The target was a Retrotransposon Copia-like N-terminal domain-containing protein from Mesangiospermae.

Target sequence: MIEPSSPLYLHPSDNPGATITTCVFNGENYDMWEKAVKNALRAKNKLGIIDGTVNKPKGEDGNELNAWEACNSMIISWMFNVIDKSLHSSVAYALTAKDMWEDLKERYAVGNAPRVHQLRSEIVNLKQEGMTVAAYYAKRVFLG

Starting minibinder sequence: SSDEEEAEANARLIVKLREALRSNRRAYRRAVRREGPDSPAAKAYLAQIKIVEKALEEALARQ

This is the structural model for those sequences.
């Protein structure tokens, strides 16, 4: 049904528990982690799902939509496995792999320094008010 | 107030997580029927269910 050359193809050996890179994101190594994950996803023909070139099918074609959803869930699991456990709550609410990817990019990429400084300042203020980082981020995403 | 905004955000998160859990459980059952419980799709949905269950547990604890 889905051709093996398709970015939506899941090989029978694909496993959500796999460690796709040895580079585990710890909040301080985003640049290296980004490159490692991109390389791993490119090797699996899945990079397009996080970079916007392979979008969720628009029609009601059940086979393509089901395949995309399974790939999306698989990629979320793969990324989750290479993110430090202390950070899992901050990304667990993401419904798509692309949203998870863009959220981490926004928060941690060096080129977003003004936004990173703003978020860090807000986190310090929220800790003074007793709010966890995960609660703050969930509030920001779902209220906004 | 900040406390009220935090509570509302957490309540909305709980609704979204429950919806996601229902959706993933349906997808899991469908994948098991079509491709079996050892298929990559079924395994992916099961892993997602575990992630969402943990996030929901944490959100409920904040109420």
């Amino acid at each position: 049904m889905i051709e093996p050359s398709s970015p939506l193809y899941l090989h029978p050996s694909d496993n959500p528990g796999a460690t796709i890179t040895t580079c585990v994101f710890n909040g301080e190594n985003y640049d290296m982690w980004e490159k490692a994950v991109k390389n791993a996803l490119r090797a699996k023909n899945k990079l397009g799902i996080i970079d916007g070139t392979v979008n969720k099918p628009k029609g009601e074609d059940g086979n393509e939509l089901n395949a995309w959803e399974a790939c999306n869930s698989m990629i979320i699991s793969w990324m989750f496995n290479v993110i430090d456990k202390s950070l899992h709550s901050s990304v667990a609410y993401a419904l798509t792999a692309k949203d998870m990817w863009e959220d981490l990019k926004e928060r941690y990429a060096v080129g977003n320094a003004p936004r990173v400084h703003q978020l860090r300042s807000e986190i310090v203020n929220l800790k003074q008010e007793g709010m966890t980082v995960a609660a703050y981020y969930a509030k920001r995403v779902f209220l906004g | 107030s900040s406390d009220e905004e935090e509570a509302e955000a957490n309540a909305r998160l709980i609704v979204k997580l429950r919806e996601a859990l229902r959706s993933n459980r349906r997808a899991y059952r469908r994948a098991v029927r079509r491709e079996g419980p050892d298929s990559p799709a079924a395994k992916a949905y099961l892993a997602q269910i575990k992630i969402v269950e943990k996030a929901l547990e944490e959100a409920l604890a904040r109420q």

Every structure and binding outcome described here came from computation, and none was measured in an experiment.

The verdict on P40F was greatly reduced predicted binding, so the starting design remained the incumbent. Pro40, in the binder's second helix, had rested against the target loop residues Leu10, Pro12 and Asp14. Phenylalanine kept Leu10 but traded the others for target Pro16 and Met74, and nearby binder residues Lys43, Ala44 and Tyr45 lost contact with target Pro16, Met74 and Glu69, respectively. The large ring probably disturbed the seating of this helix, and new contacts along the first helix did not compensate.

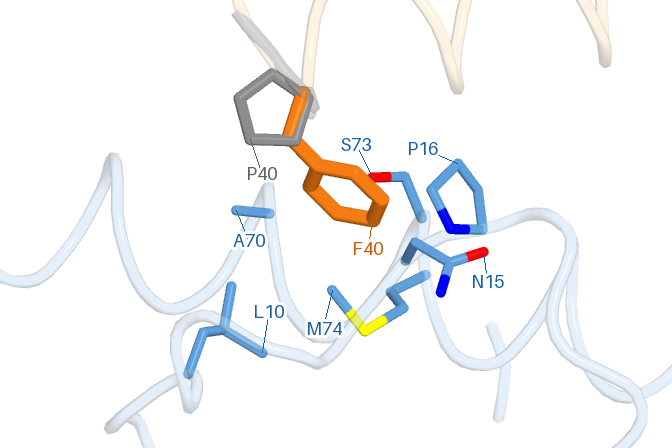
P40F near target Leu10, Pro16 and Met74, with the old binder laid onto the new pose, the old side chain in gray, the new one in orange and target residues in blue. Only one of the repeated predictions is pictured each time, with dashes for its possible hydrogen bonds; the text follows the consensus of the predictions, so the two can differ.

With S2D in place, the binder was predicted to match the incumbent. Ser2, at the start of the binder's first helix, had only grazed target Glu129, and aspartate found no lasting partner. The position seemed too peripheral for the added charge to matter, and serine stayed.

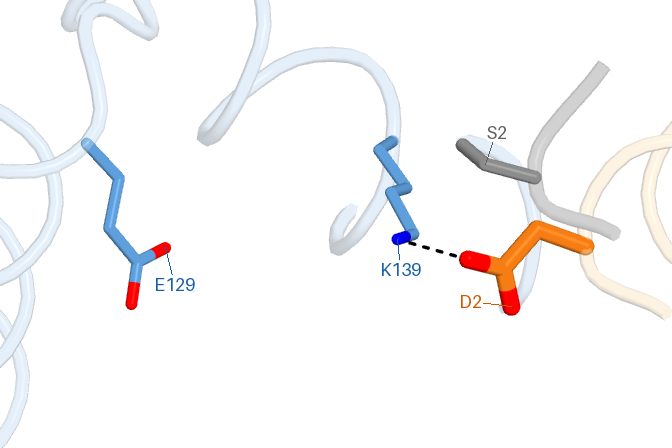
S2D with target Glu129 and Lys139.

A27L rendered the binder more potent in predicted binding, and this mutant became the incumbent. Ala27, in the binder's first helix, had made no stable contact, whereas leucine reached target Glu69. Although glutamate is charged at its tip, its methylene groups offer a surface for a nonpolar side chain. The salt bridge from binder Arg30 to that same glutamate disappeared, suggesting that the new packing, perhaps with some effect on the binder's own fold, outweighed the ion pair.

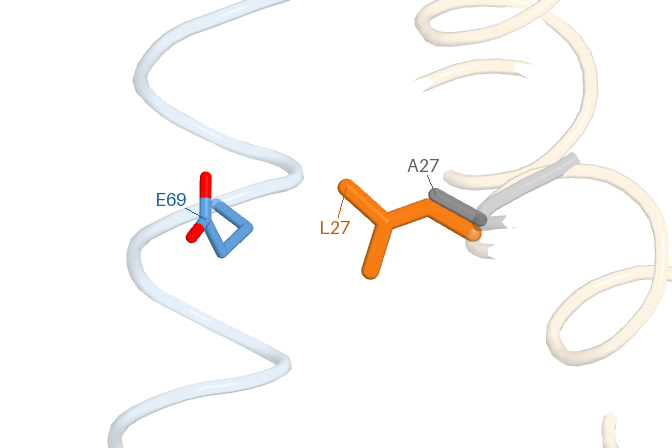
A27L with target Glu69.

The Q48K mutant's affinity was estimated to be far lower than that of the incumbent, and it was dropped. Gln48, in the binder's second helix, had lain against target Ile76. Lysine kept that contact and added a hydrogen bond to the backbone of target Ala94, but the binder shifted, separating its Leu27 from target Glu69 and its Pro40 from target Pro12. A long, positively charged side chain apparently could not fit here without unseating other parts of the interface.

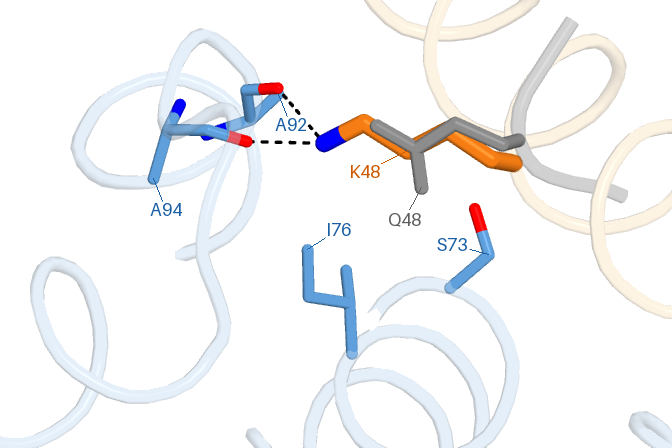
Q48K among target Ser73, Ile76, Ala92 and Ala94.

Once A47F was in the sequence, predicted affinity was higher, and the mutation was carried forward with A27L. Ala47, in the binder's second helix, had touched only target Pro16. Phenylalanine spanned Pro16 and Gly17 in a target loop and Ser77 and Asn81 in a target helix, so the ring plausibly filled space that a methyl group had left open. On the binder's first helix, Arg12, Lys16 and Leu17 also gained contacts with target Phe142, Tyr93 and Ala92, respectively.

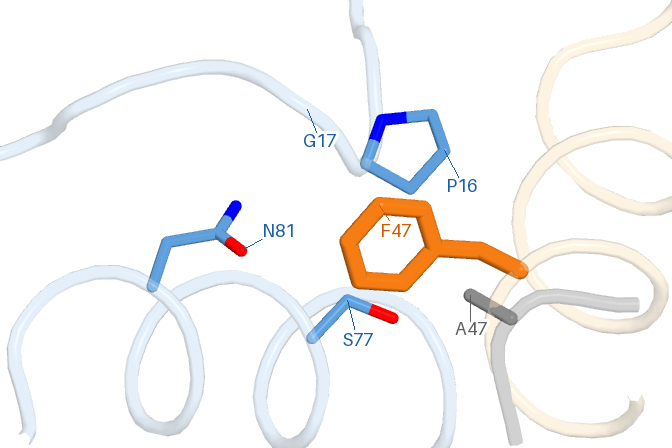
A47F among target Pro16, Gly17, Ser77 and Asn81.

For K16T/N24M, the computed verdict was sharply reduced binding, and neither mutation was kept. In the binder's first helix, Lys16 had leaned on target Tyr93, while Asn24 had scarcely reached target Ser73. The mutant could not be placed reliably on the target, leaving no new contacts to interpret. Threonine is shorter than lysine and less suited to a helix, and methionine replaces a small polar group with a longer nonpolar one. Either could have hurt, and this mutant did not separate them.

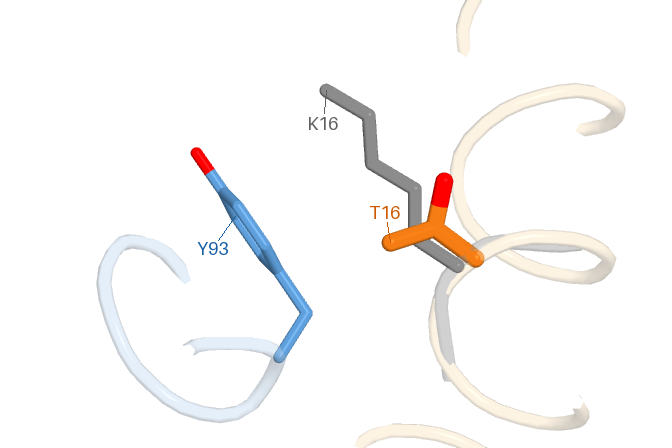
K16T with target Tyr93, the mutant laid onto the earlier design's pose.

Carrying R12K/L17F, the binder performed about as well as the incumbent in the predictions, and the pair was not adopted. Both positions lay in the binder's first helix. Lysine gave up the contact of Arg12 with target Phe142, while phenylalanine met the same target residues as Leu17 had, Ala92 and Tyr93. The larger ring thus found no new partner. Some contacts elsewhere also lapsed, including the salt bridge from binder Arg30 to target Asp61, with no evident net cost.

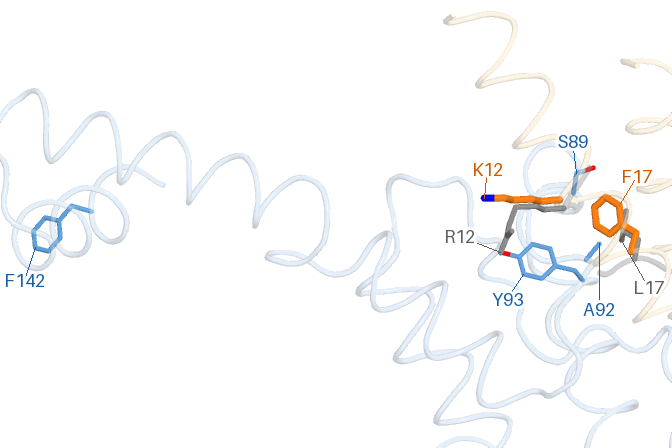
R12K/L17F with target Ser89, Ala92, Tyr93 and Phe142.

R30S/Q48N made the modelled binder more potent at binding the target, and both mutations passed into the new incumbent. In the binder's first helix, serine gave up Arg30's salt bridge to target Asp61 and hydrogen bond to target Asn66. In the second, Gln48 had contacted target Ile76 and hydrogen-bonded to target Ser77. The shorter asparagine left Ile76, settled against Ser77 while keeping that bond, and bonded to both the side chain and backbone of target Ser73. A closer fit at position 48 was a plausible source of the gain, but neither mutation was tested alone.

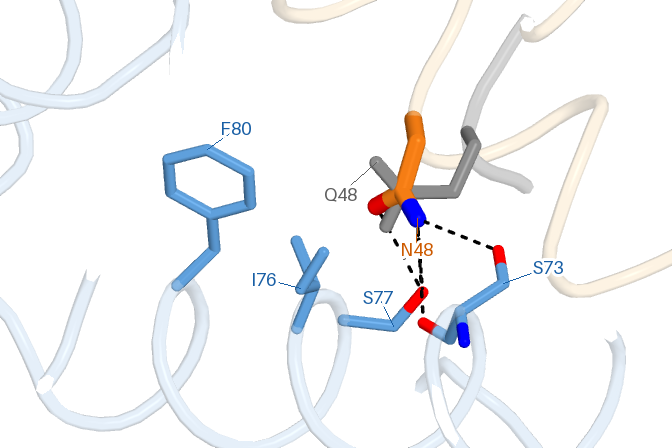
Q48N among target Ser73, Ile76, Ser77 and Phe80.

Estimated affinity for the N24L mutant fell far below the incumbent's, so asparagine stayed. Binder Asn24 had only brushed target Ser73, yet with leucine there, no dependable binding arrangement emerged. So faint a contact did not explain the loss. Both mutants with a nonpolar residue at this position had now fared badly, hinting that the small polar side chain mattered to the binder's shape or seating, and that N24M might have sufficed to cause the earlier drop.

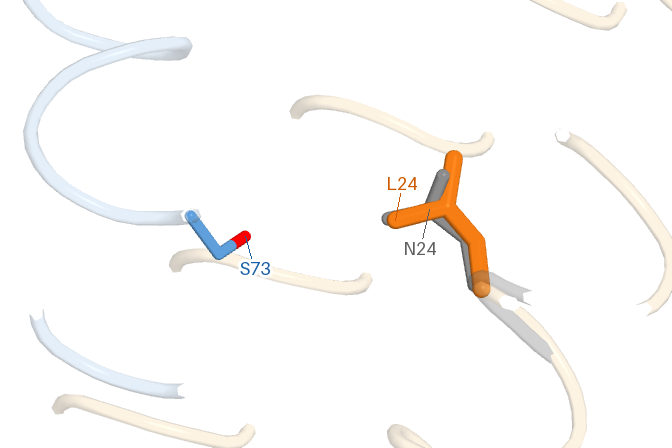
N24L with target Ser73, the mutant laid onto the earlier design's pose.

Once E5Y/Y45F was introduced, expected affinity was essentially unchanged, and the incumbent stood. Glu5, in the binder's first helix, had touched target Leu143, but tyrosine made no persistent contact. In the second helix, removing the hydroxyl of binder Tyr45 cost its hydrogen bonds to the backbone of target Glu69 and Ala70, while the ring stayed against target Glu69 and Ser73. Those bonds appeared dispensable, although a new backbone hydrogen bond between binder Ala44 and target Ser73 may have offset them.

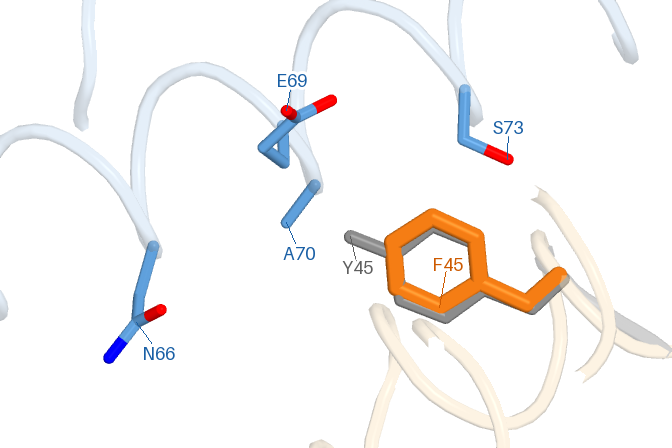
Y45F among target Asn66, Glu69, Ala70 and Ser73.

The verdict on E19G was unchanged predicted binding, and it was not kept. Glu19, in the binder's first helix, had been in marginal contact with target Leu95, and glycine had no steady partner. Earlier in that helix, binder Ala9 lost target Lys139, and binder Arg12 and Leu13 lost target Phe142. Glycine can loosen a helix, but any such effect here did not register in the outcome.

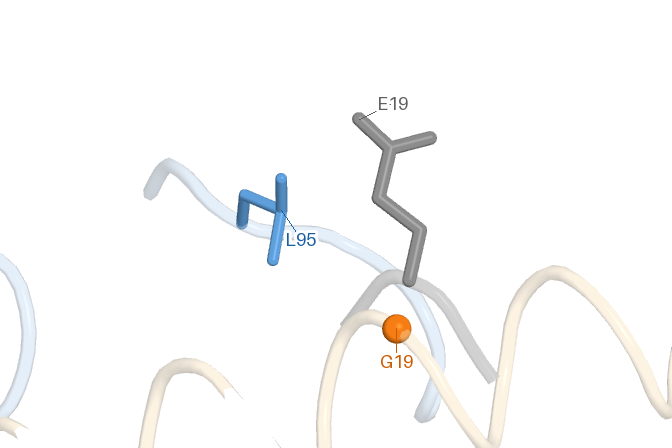
E19G with target Leu95.

With R34N in place, the binder was computed to be level with the incumbent, which was retained. Arg34, near the end of the binder's first helix, had lain against target Asn66, and the shorter asparagine no longer held on to the target. Contact between binder Ala41 and target Ala70 also went. This edge of the interface seemed to contribute little.

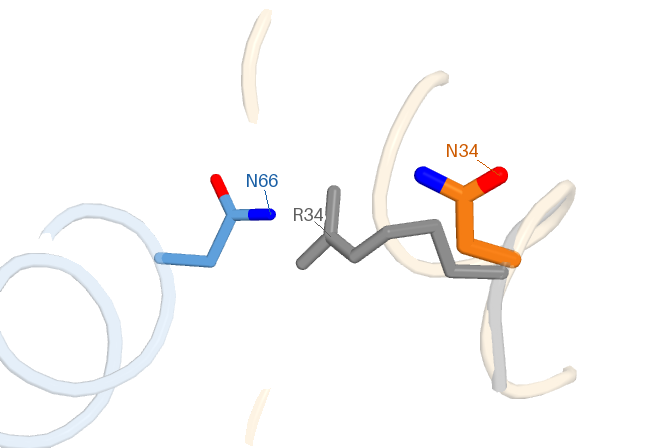
R34N with target Asn66.

Y45A left the binder neither more nor less potent in predicted binding, and tyrosine stayed. Binder Tyr45 had covered target Glu69 and Ser73 and bonded to the target backbone, whereas alanine only skimmed Ser73. Binder Asn48 also lost its hydrogen bonds to the side chains of target Ser73 and Ser77. The contacts did not explain why so much could go at no apparent cost, but the result showed that a well-connected residue need not be an essential one.

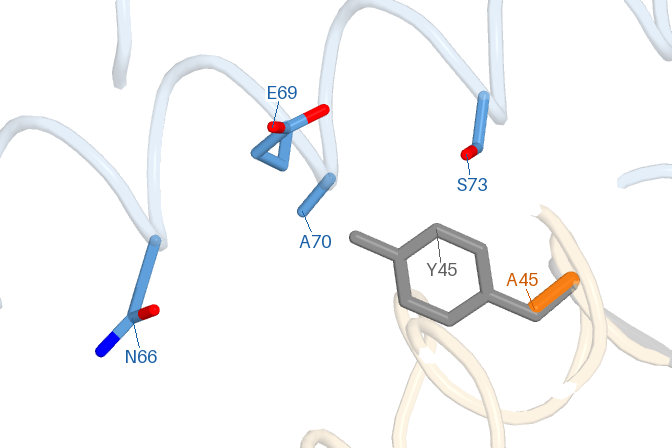
Y45A among target Asn66, Glu69, Ala70 and Ser73.

The F47R/N48K mutant's affinity was estimated to be much lower than the incumbent's, and it was discarded. Binder Phe47 had rested on target Pro16, Ser77 and Asn81, and binder Asn48 had bonded to target Ser73 and Ser77. With both replaced, the modelling gave no trustworthy placement. Burying adjacent positive charges on this uncharged patch would probably be costly. The individual effects were not separated, though lysine at position 48 had already been harmful alone in an earlier background.

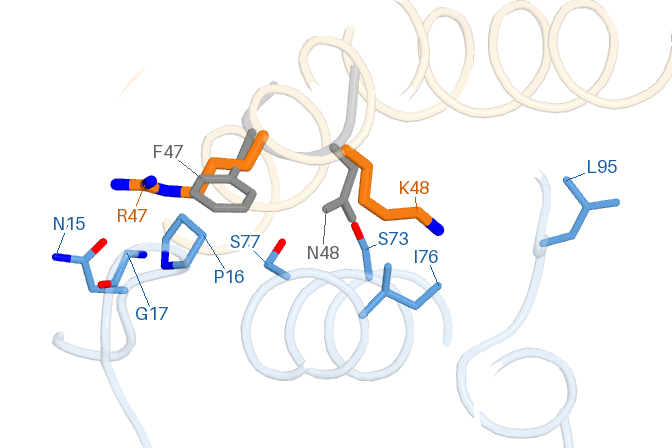
F47R/N48K near target Pro16, Gly17, Ser73, Ile76 and Ser77, the mutant laid onto the earlier design's pose.

Once A20Y/A41I was in the sequence, computed affinity was lower, and both alanines were retained. In the binder's first helix, position 20 moved from target Tyr93 to Ala94 and Leu95. In the second, isoleucine kept Ala41's contact with target Ala70 and added target Leu10. Despite further gains nearby, binder Pro40 lost target Pro12 and binder Ala44 lost target Ser73. Extra bulk may have displaced surfaces that already fitted closely, but the loss could not be assigned to either mutation.

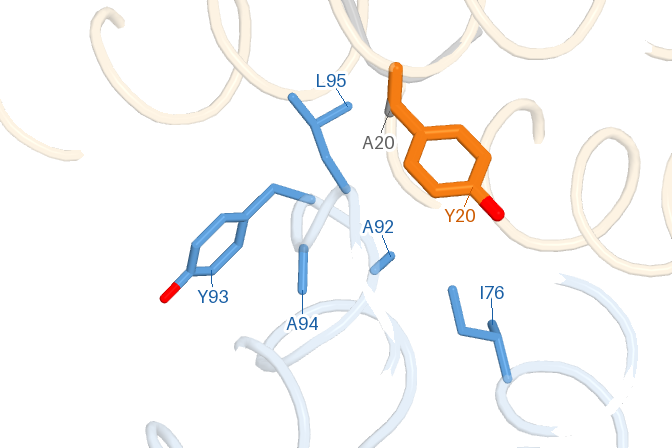
A20Y near target Ala92, Tyr93, Ala94 and Leu95.

The predicted verdict on I51N was unchanged binding, so the incumbent held. Ile51, in the binder's second helix, had sat against target Phe80 and His88. Asparagine kept only Phe80, while binder Phe47 picked up target Gly17 and binder Ala55 lost target Ser89. Tolerance of a polar residue of similar size suggested that this site did not depend strongly on hydrophobic burial.

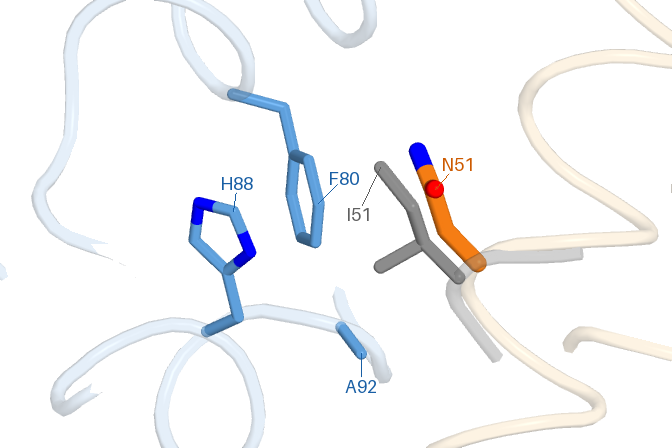
I51N with target Phe80, His88 and Ala92.

With A55I in place, the binder was expected to perform much like the incumbent, and the mutation was not taken up. Ala55, further along the binder's second helix, had touched target Ser89, and isoleucine reached target His88 as well. Meanwhile, binder Ala9 parted from target Lys139, and binder Arg12 and Leu13 from target Phe142. The gain and losses may have cancelled, or all may have been minor.

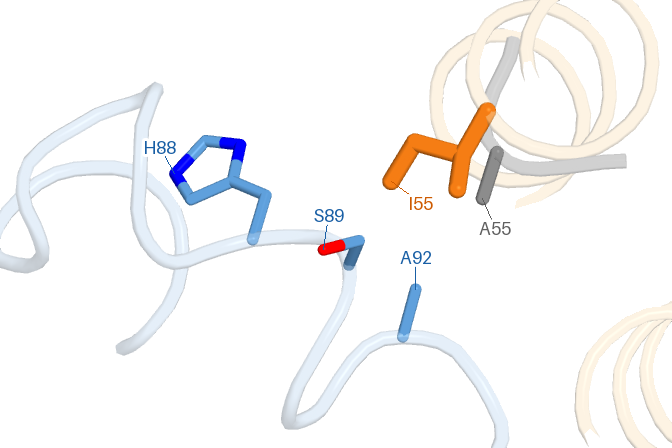
A55I with target His88, Ser89 and Ala92.

N48L rendered the binder no more and no less potent in modelled binding, and asparagine stayed. Leucine could not reproduce the side-chain hydrogen bonds from binder Asn48 to target Ser73 and Ser77, but it nestled against both serines and against target Ile76 and Phe80. Nonpolar packing apparently substituted for polar bonding. Alongside the glutamine and lysine results, this suggested that compact size and lack of charge mattered more here than hydrogen bonds did.

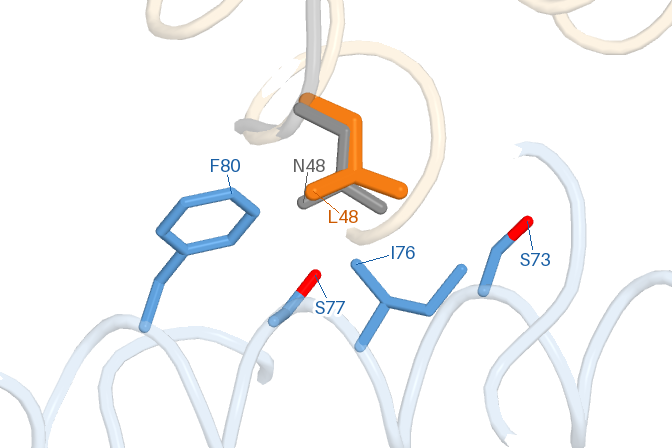
N48L among target Ser73, Ile76, Ser77 and Phe80.

The best design overall carried A27L/R30S/A47F/Q48N. It was predicted to bind far better than the starting design, and its interface was modelled with confidence.

Final minibinder sequence: SSDEEEAEANARLIVKLREALRSNRRLYRSAVRREGPDSPAAKAYLFNIKIVEKALEEALARQ

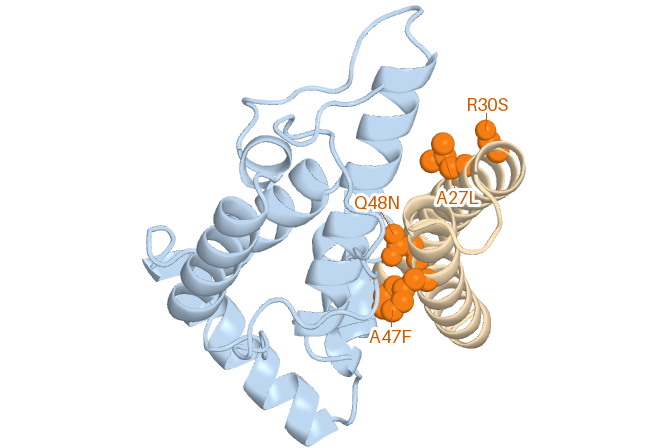
The whole final complex, with the target in pale blue, the binder in pale orange and the side chains that differ from the start as orange spheres.

Taken together, the predictions favored a binder whose second helix fitted closely between the target loop around Pro16 and the target helix bearing Ser73, Ser77 and Asn81. On the binder, that meant proline at position 40, an aromatic ring at 47 and a compact, uncharged side chain at 48, where asparagine and leucine did about equally well. On the first helix, they favored leucine at 27, against target Glu69, and keeping asparagine at 24 despite its slight contact. Binder positions 2, 19, 34, 45, 51 and 55 tolerated the substitutions tried, and the salt bridges of Arg30 appeared expendable. Contacts with target Lys139 and Phe142 were repeatedly lost with little change in outcome.

The predictions disfavored lysine at binder position 48, alone or beside arginine at 47, as well as a bulky ring at 40, a larger nonpolar residue at 24, and enlarging the alanines at 20 and 41 together. Added bulk seemed to help only where it reached more of the target while leaving the second helix well seated.